# Shaping a minibinder against glycerol dehydratase reactivation factor

The target was the glycerol dehydratase reactivation factor from Propionibacteriaceae.

Target sequence: MRIPPAESPTIELFAATGLDERQLSAVLLGVEEEGVPCVVSHREELNPLVLAKSAATSSRLGVGIGMSLDYAVVTLDKLPEARPYIVVQSTSAEAARLLGSNAARIVKRIPLRGFTERNQ

Starting binder: DEERRRRLAEAIREIIRSFEYFFREWGASDEAPFYIDDDDGGLQRASPSQVSSMVARSLRFFLRLLREA

All structures and effects described here were computed, and none was measured experimentally.

## The binder's strands and the target's strand edge

The first mutant combined Asp38His, Leu43Trp, Arg57Val and Ser58Tyr and was predicted to bind more weakly than the starting design. Originally, Asp38 and Leu43 had held the target's C-terminal loop around Thr116, while Arg57 and Ser58 hydrogen-bonded to target Gln89. The mutant could not be placed reliably, and no single substitution could be blamed.

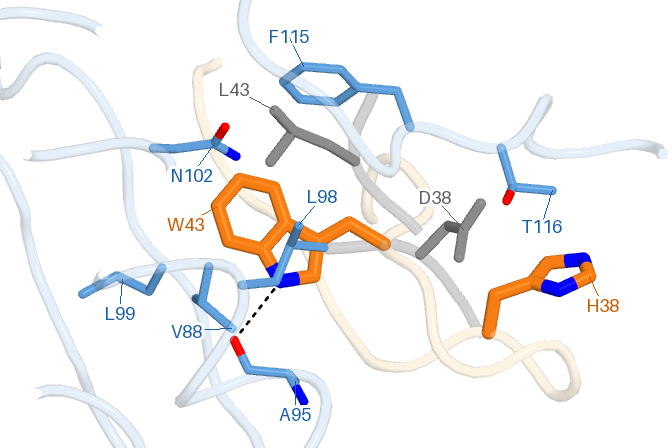
Leu43Trp and Asp38His near target Leu98, Phe115 and Thr116, with old side chains gray, new ones orange and target residues blue. Here and below, any dashes link polar atoms that lie close in one sampled model; the text goes by what most predictions agree on, which may be fewer bonds.

Glu31Leu was also predicted to be damaging. Neither side chain made lasting contact from this binder loop, yet the binder moved: Pro33 and Tyr35 paired with target Val87 and Gln89, while Ile15 and Phe19 in the first helix lost some packing. The effect was presumably indirect.

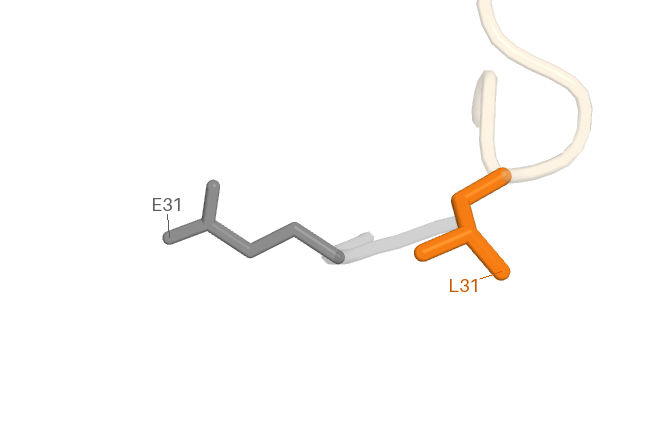
Glu31Leu, with the old binder overlaid on the new pose and no target residue close enough to draw.

Tyr35Val was predicted to be tolerated, and the starting design remained the incumbent, the best so far. Tyrosine had paired through its backbone with target Tyr85 and Val87 and packed against Tyr85, Leu112 and Phe115. Valine only grazed Val87, but new backbone bonds from binder Glu31 and Phe34 may have compensated.

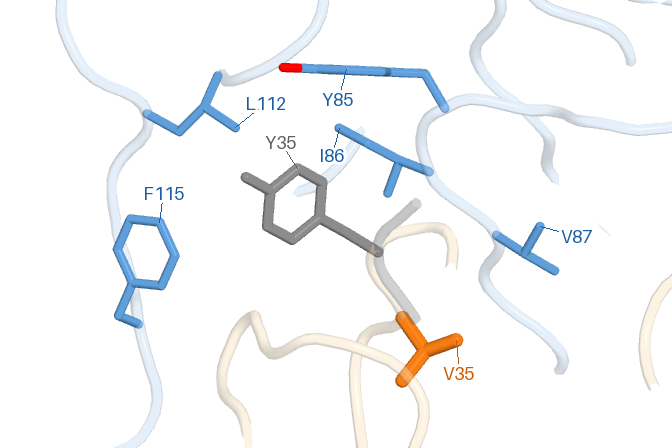
Tyr35Val beside target Tyr85, Val87, Leu112 and Phe115.

Asp37Pro left predicted binding about unchanged and was not kept. Aspartate had hydrogen-bonded to the backbone of target Val87 and Gln89. Proline, which lacks a backbone NH, instead rested against target Gln89, Ser92 and Ala95 in a shifted pose. A new salt bridge between binder Glu25 and target Arg83 perhaps offset the losses.

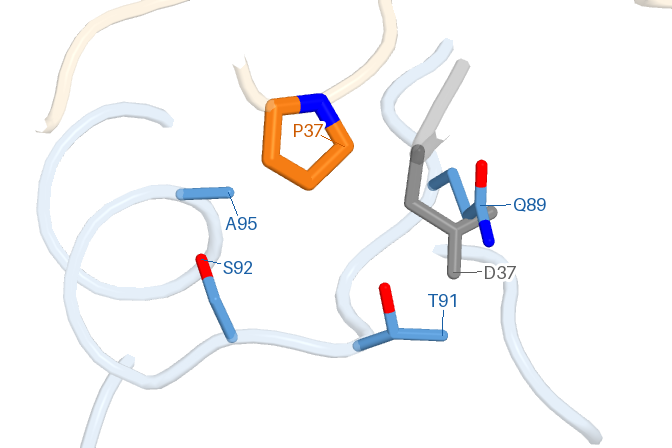
Asp37Pro near target Gln89, Ser92 and Ala95, with the old binder overlaid on the new pose.

With Asp37Glu, the binder was predicted to bind more weakly. The aspartate's bonds to the target strand gave way to a complex with no dependable arrangement. Because the charge was preserved, side-chain length seemed the likelier problem.

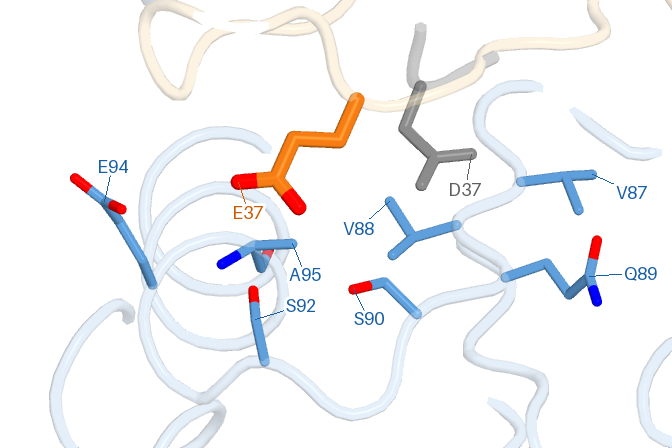
Asp37Glu, overlaid on the earlier pose, near target Val87, Gln89 and Ser90.

Together, Phe22Val, Ala32Ile, Pro33Ile and Tyr35Val were predicted to be strongly advantageous, and this mutant became the incumbent. The strand pairing slid by two residues. Ile33, replacing a proline that had hardly reached the target, paired with target Tyr85 and Val87 and packed against Ile86 and Phe115. Val35 now paired with target Val87 and Gln89 and packed against Val88 and Phe115. Ile32 traded a backbone bond to target Arg83 for packing on Arg83 and Pro84, which the smaller Val22 had vacated while retaining Leu49 and Ala82.

Isoleucine and valine favor strand conformations, and replacing proline restores a hydrogen-bond donor, so better pairing was a plausible explanation. Tyr35Val alone had been neutral, however, and the gain belonged to the combination.

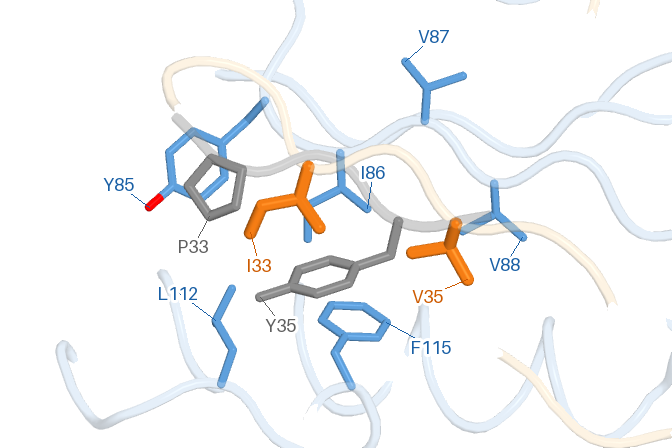
Tyr35Val and Pro33Ile along target Tyr85 to Val88 and Phe115, with the old binder overlaid on the new pose.

## Around target Gln89 and Leu69

Asp37Arg was predicted to bind much more weakly than the new incumbent. In this pose, aspartate had hydrogen-bonded to and packed against target Ser90. Arginine merely brushed target Gln89, and binder Met54 and Arg57 lost contacts there too. A long, positive side chain apparently suited this spot poorly.

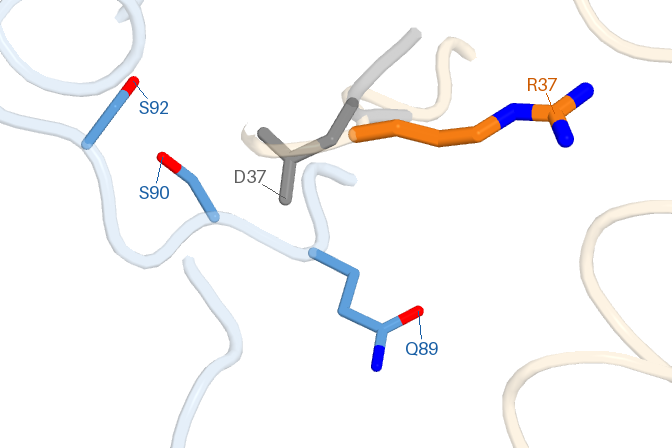
Asp37Arg beside target Gln89, Ser90 and Ser92.

Phe61Pro was predicted to bind more tightly and was carried forward as the incumbent. Phenylalanine had lain against target Leu69 and Asp70, whereas proline made no persistent contact. Binder Ile12 replaced Ile15 on target Leu69, and Leu59 reached target Tyr71 as Phe23 and Ser58 lost contacts with it. Proline may have reshaped the binder's third helix, but the contacts did not clearly explain the gain.

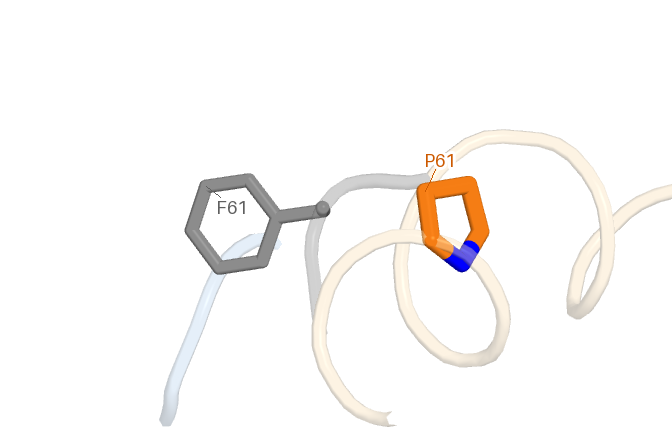
Phe61Pro, with the old binder overlaid on the new pose and no target residue close enough to draw.

Introduced into this incumbent, Asp37Arg was again predicted to be severely damaging. Arginine exchanged the bond to target Ser90 for one to Ser92, while binder Val35, Met54 and Arg57 lost hydrogen bonds to target Gln89. Both arginine mutants thus suggested that this position supported the neighboring contacts.

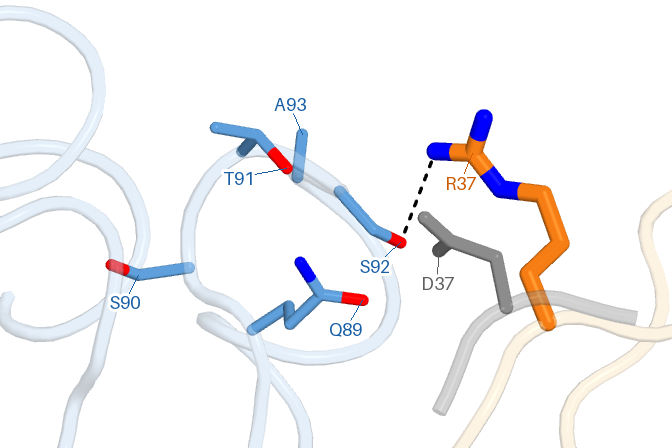
Asp37Arg near target Gln89, Ser90 and Ser92.

Met54Asn, in the binder's second helix, was predicted to weaken binding greatly. Methionine had packed against target Gln89 and bonded to it through its own backbone. Asparagine only skimmed target Gln89 and Tyr71, probably being too short and polar to fill the same space.

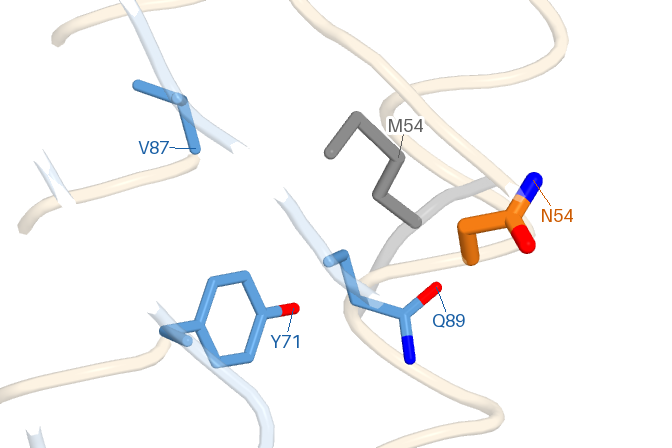
Met54Asn beside target Tyr71, Val87 and Gln89.

## The flanks of the paired strands

The mutant carrying Phe23Tyr, Ile36Arg, Gly42Arg and Phe62Arg was predicted to bind far more weakly. Positions 23, 36 and 42 had been marginal contacts, and Arg42 actually gained a hold on target Gly114 to Thr116. But Arg62 lost phenylalanine's packing on target Leu69, and as the pose shifted, binder Ile12, Ile15 and Phe19 lost contacts. The hydrophobic losses may have outweighed the new grip.

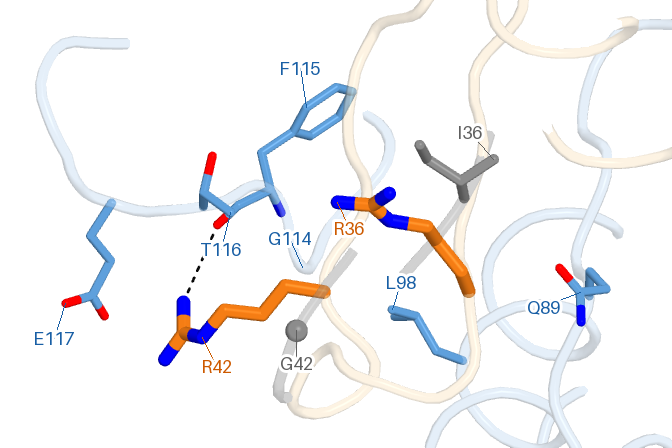
Gly42Arg and Ile36Arg near target Gln89, Gly114, Phe115 and Thr116, with the old binder overlaid on the new pose.

Ile12Leu was predicted to be damaging. Isoleucine in the first helix had packed against target Leu69, which leucine scarcely reached, and binder Arg57 lost its packing on target Gln89. Since the two side chains are isomers, shape seemed to matter beyond hydrophobicity.

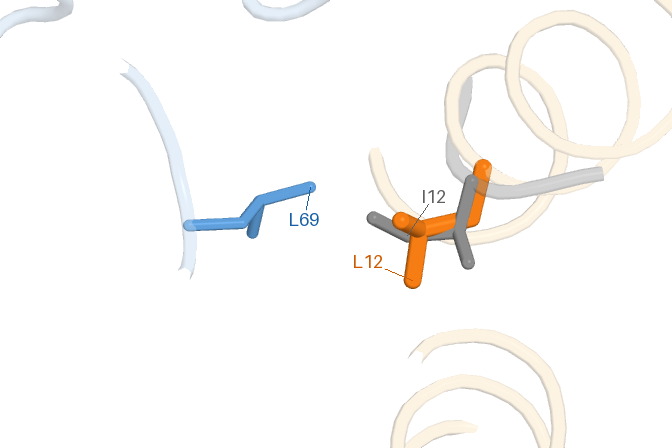
Ile12Leu beside target Leu69.

For Leu43Ile, the prediction was a tolerated change, and the incumbent stayed. Leucine in the second strand had packed against Glu94, Ala95 and Leu98 of a target helix. Isoleucine kept the first two and swapped Leu98 for Phe115, apparently an even hydrophobic trade.

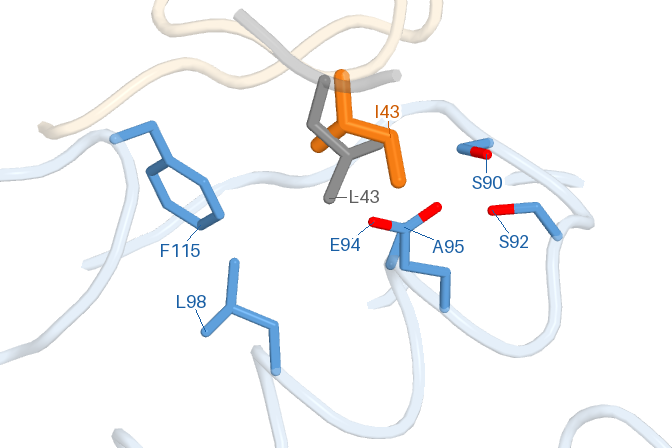
Leu43Ile near target Glu94, Ala95, Leu98 and Phe115.

Leu8Gln, Tyr21Phe, Val35Ala and Val55Phe were jointly predicted to be highly damaging. Positions 8 and 55 lost only faint contacts, and Phe21 preserved tyrosine's packing on target Ala82. Ala35 kept its backbone pairing but no longer packed against target Val88 and Phe115, while binder Ile12 and Leu59 lost target Leu69 and Tyr71. The smaller strand residue was a plausible contributor, though it was never tested alone.

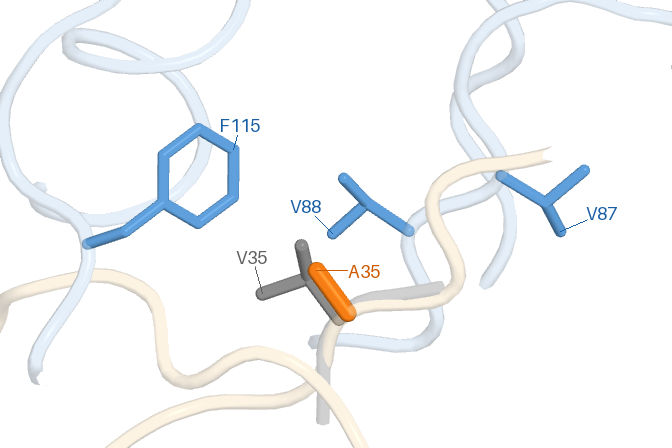
Val35Ala beside target Val87, Val88 and Phe115.

Combining Ile15Val, Asp37Arg, Leu43Ile and Ser58Thr gave much weaker predicted binding. Val15 exchanged target Leu46 for Leu69, Ile43 added Phe115, and Thr58 bonded to target Tyr71 instead of Asp70 and Gln89. Arg37 left target Ser90 for Ser92, and binder Met54 lost Gln89. Given its effect alone, Asp37Arg was the leading suspect.

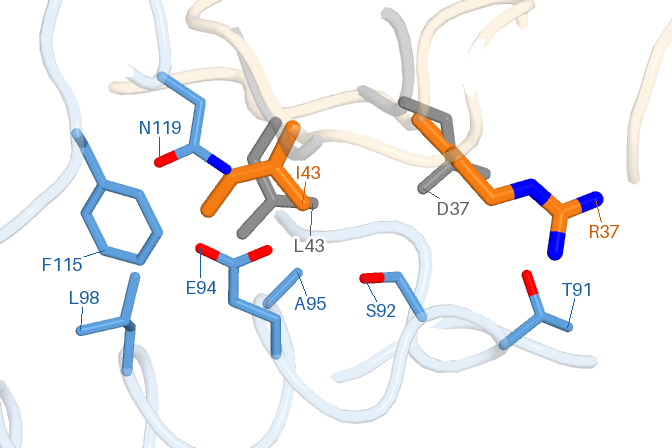
Leu43Ile and Asp37Arg near target Ser92, Glu94, Ala95, Leu98 and Phe115.

A mutant with Trp26Met, Ile33Leu, Leu43Ile and Met54Asn was likewise predicted to bind far more weakly. Leu33 reproduced isoleucine's contacts, and Ile43 lay against target Ala95 and Phe115. Met26 still touched target Arg83 but lacked tryptophan's hydrogen bond to the Ala82 backbone. Asn54 again lost its hold on target Gln89 and, judging from the single mutant, could have accounted for much of the decline.

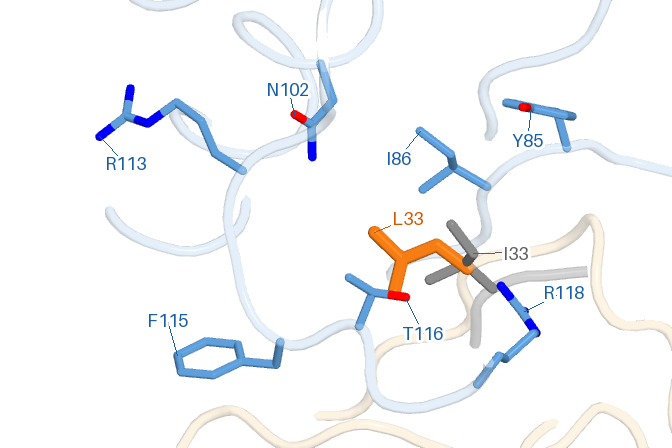
Ile33Leu near target Tyr85, Ile86 and Phe115.

## The first helix and adjoining strand

Tyr21Glu, Ile32Ala, Val35Ile and Asp37Glu together were predicted to be very damaging. Glu21 stayed on target Ala82, but the pose shifted and Ala32 gave up the packing on target Arg83 and Pro84. Ile35 lost its pairing with target Val87 and Gln89, and Glu37 lost Ser90. Several neighboring supports failed at once, so their shares could not be separated.

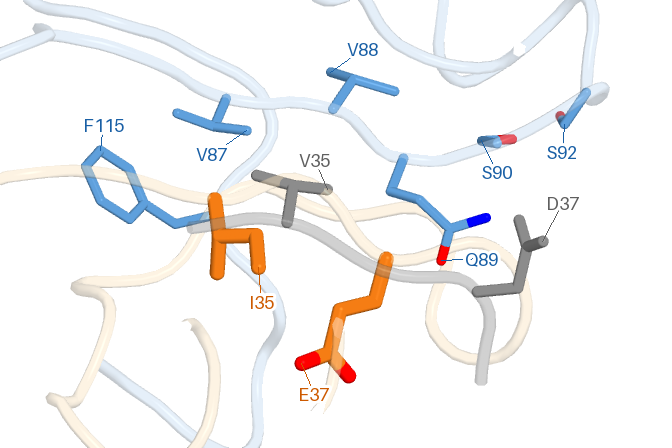
Val35Ile and Asp37Glu along target Val87 to Ser90 and Phe115.

Phe19Ala was predicted to weaken binding sharply. The ring had packed against target Pro48, Leu49 and Tyr71, and without it no reliable complex emerged. Alanine's methyl group presumably could not fill this hydrophobic patch.

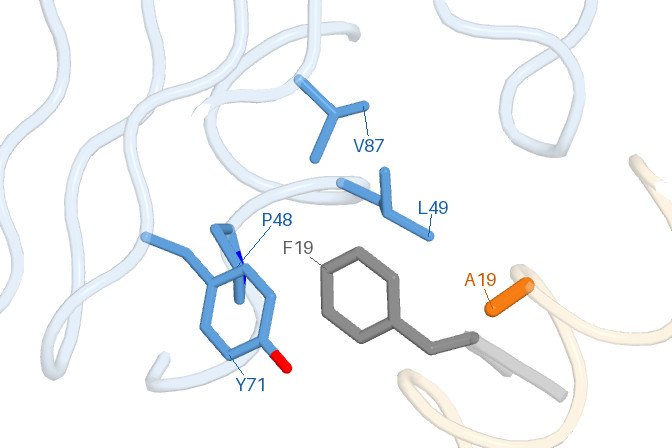
Phe19Ala beside target Pro48, Leu49, Tyr71 and Val87.

## What the target wants from a binder

The best design carried Phe22Val, Ala32Ile, Pro33Ile, Tyr35Val and Phe61Pro. It had a confidently modelled interface and was predicted to bind far more tightly than the start.

Final binder: DEERRRRLAEAIREIIRSFEYVFREWGASDEIIFVIDDDDGGLQRASPSQVSSMVARSLRPFLRLLREA

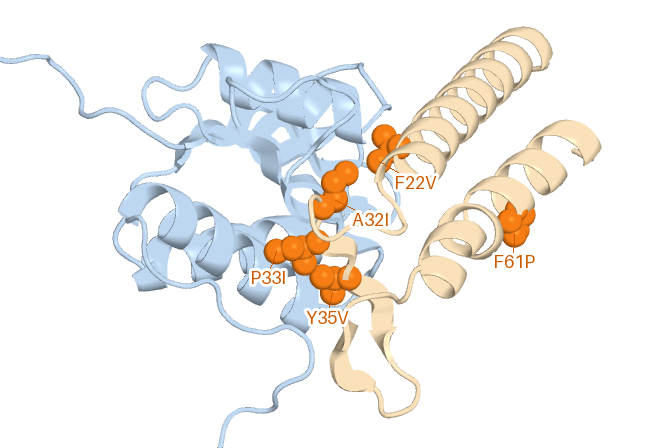
The final complex, with the target pale blue, the binder pale orange and side chains that differ from the start as orange spheres.

The predictions favor a binder strand paired with target Tyr85, Val87 and Gln89. Binder Ile33 and Val35 supply that pairing and cover target Ile86, Val88 and Phe115, while Ile32 and Val22 pack around target Ala82 to Pro84. The evidence supports these four as a set.

Around the strand, the predictions favor a large hydrophobic residue at binder position 19 against target Pro48, Leu49 and Tyr71, isoleucine at 12 against Leu69, aspartate at 37 beside Ser90, and methionine at 54 against Gln89. Position 43 accepts leucine or isoleucine, and proline at 61 appears to help indirectly.

They argue against long charged side chains at binder position 37, asparagine at 54, alanine at 19 and leucine at 12. Changes that loosen the binder's hold on target Gln89 also merit caution, since that loss recurred among the mutants predicted to bind most weakly.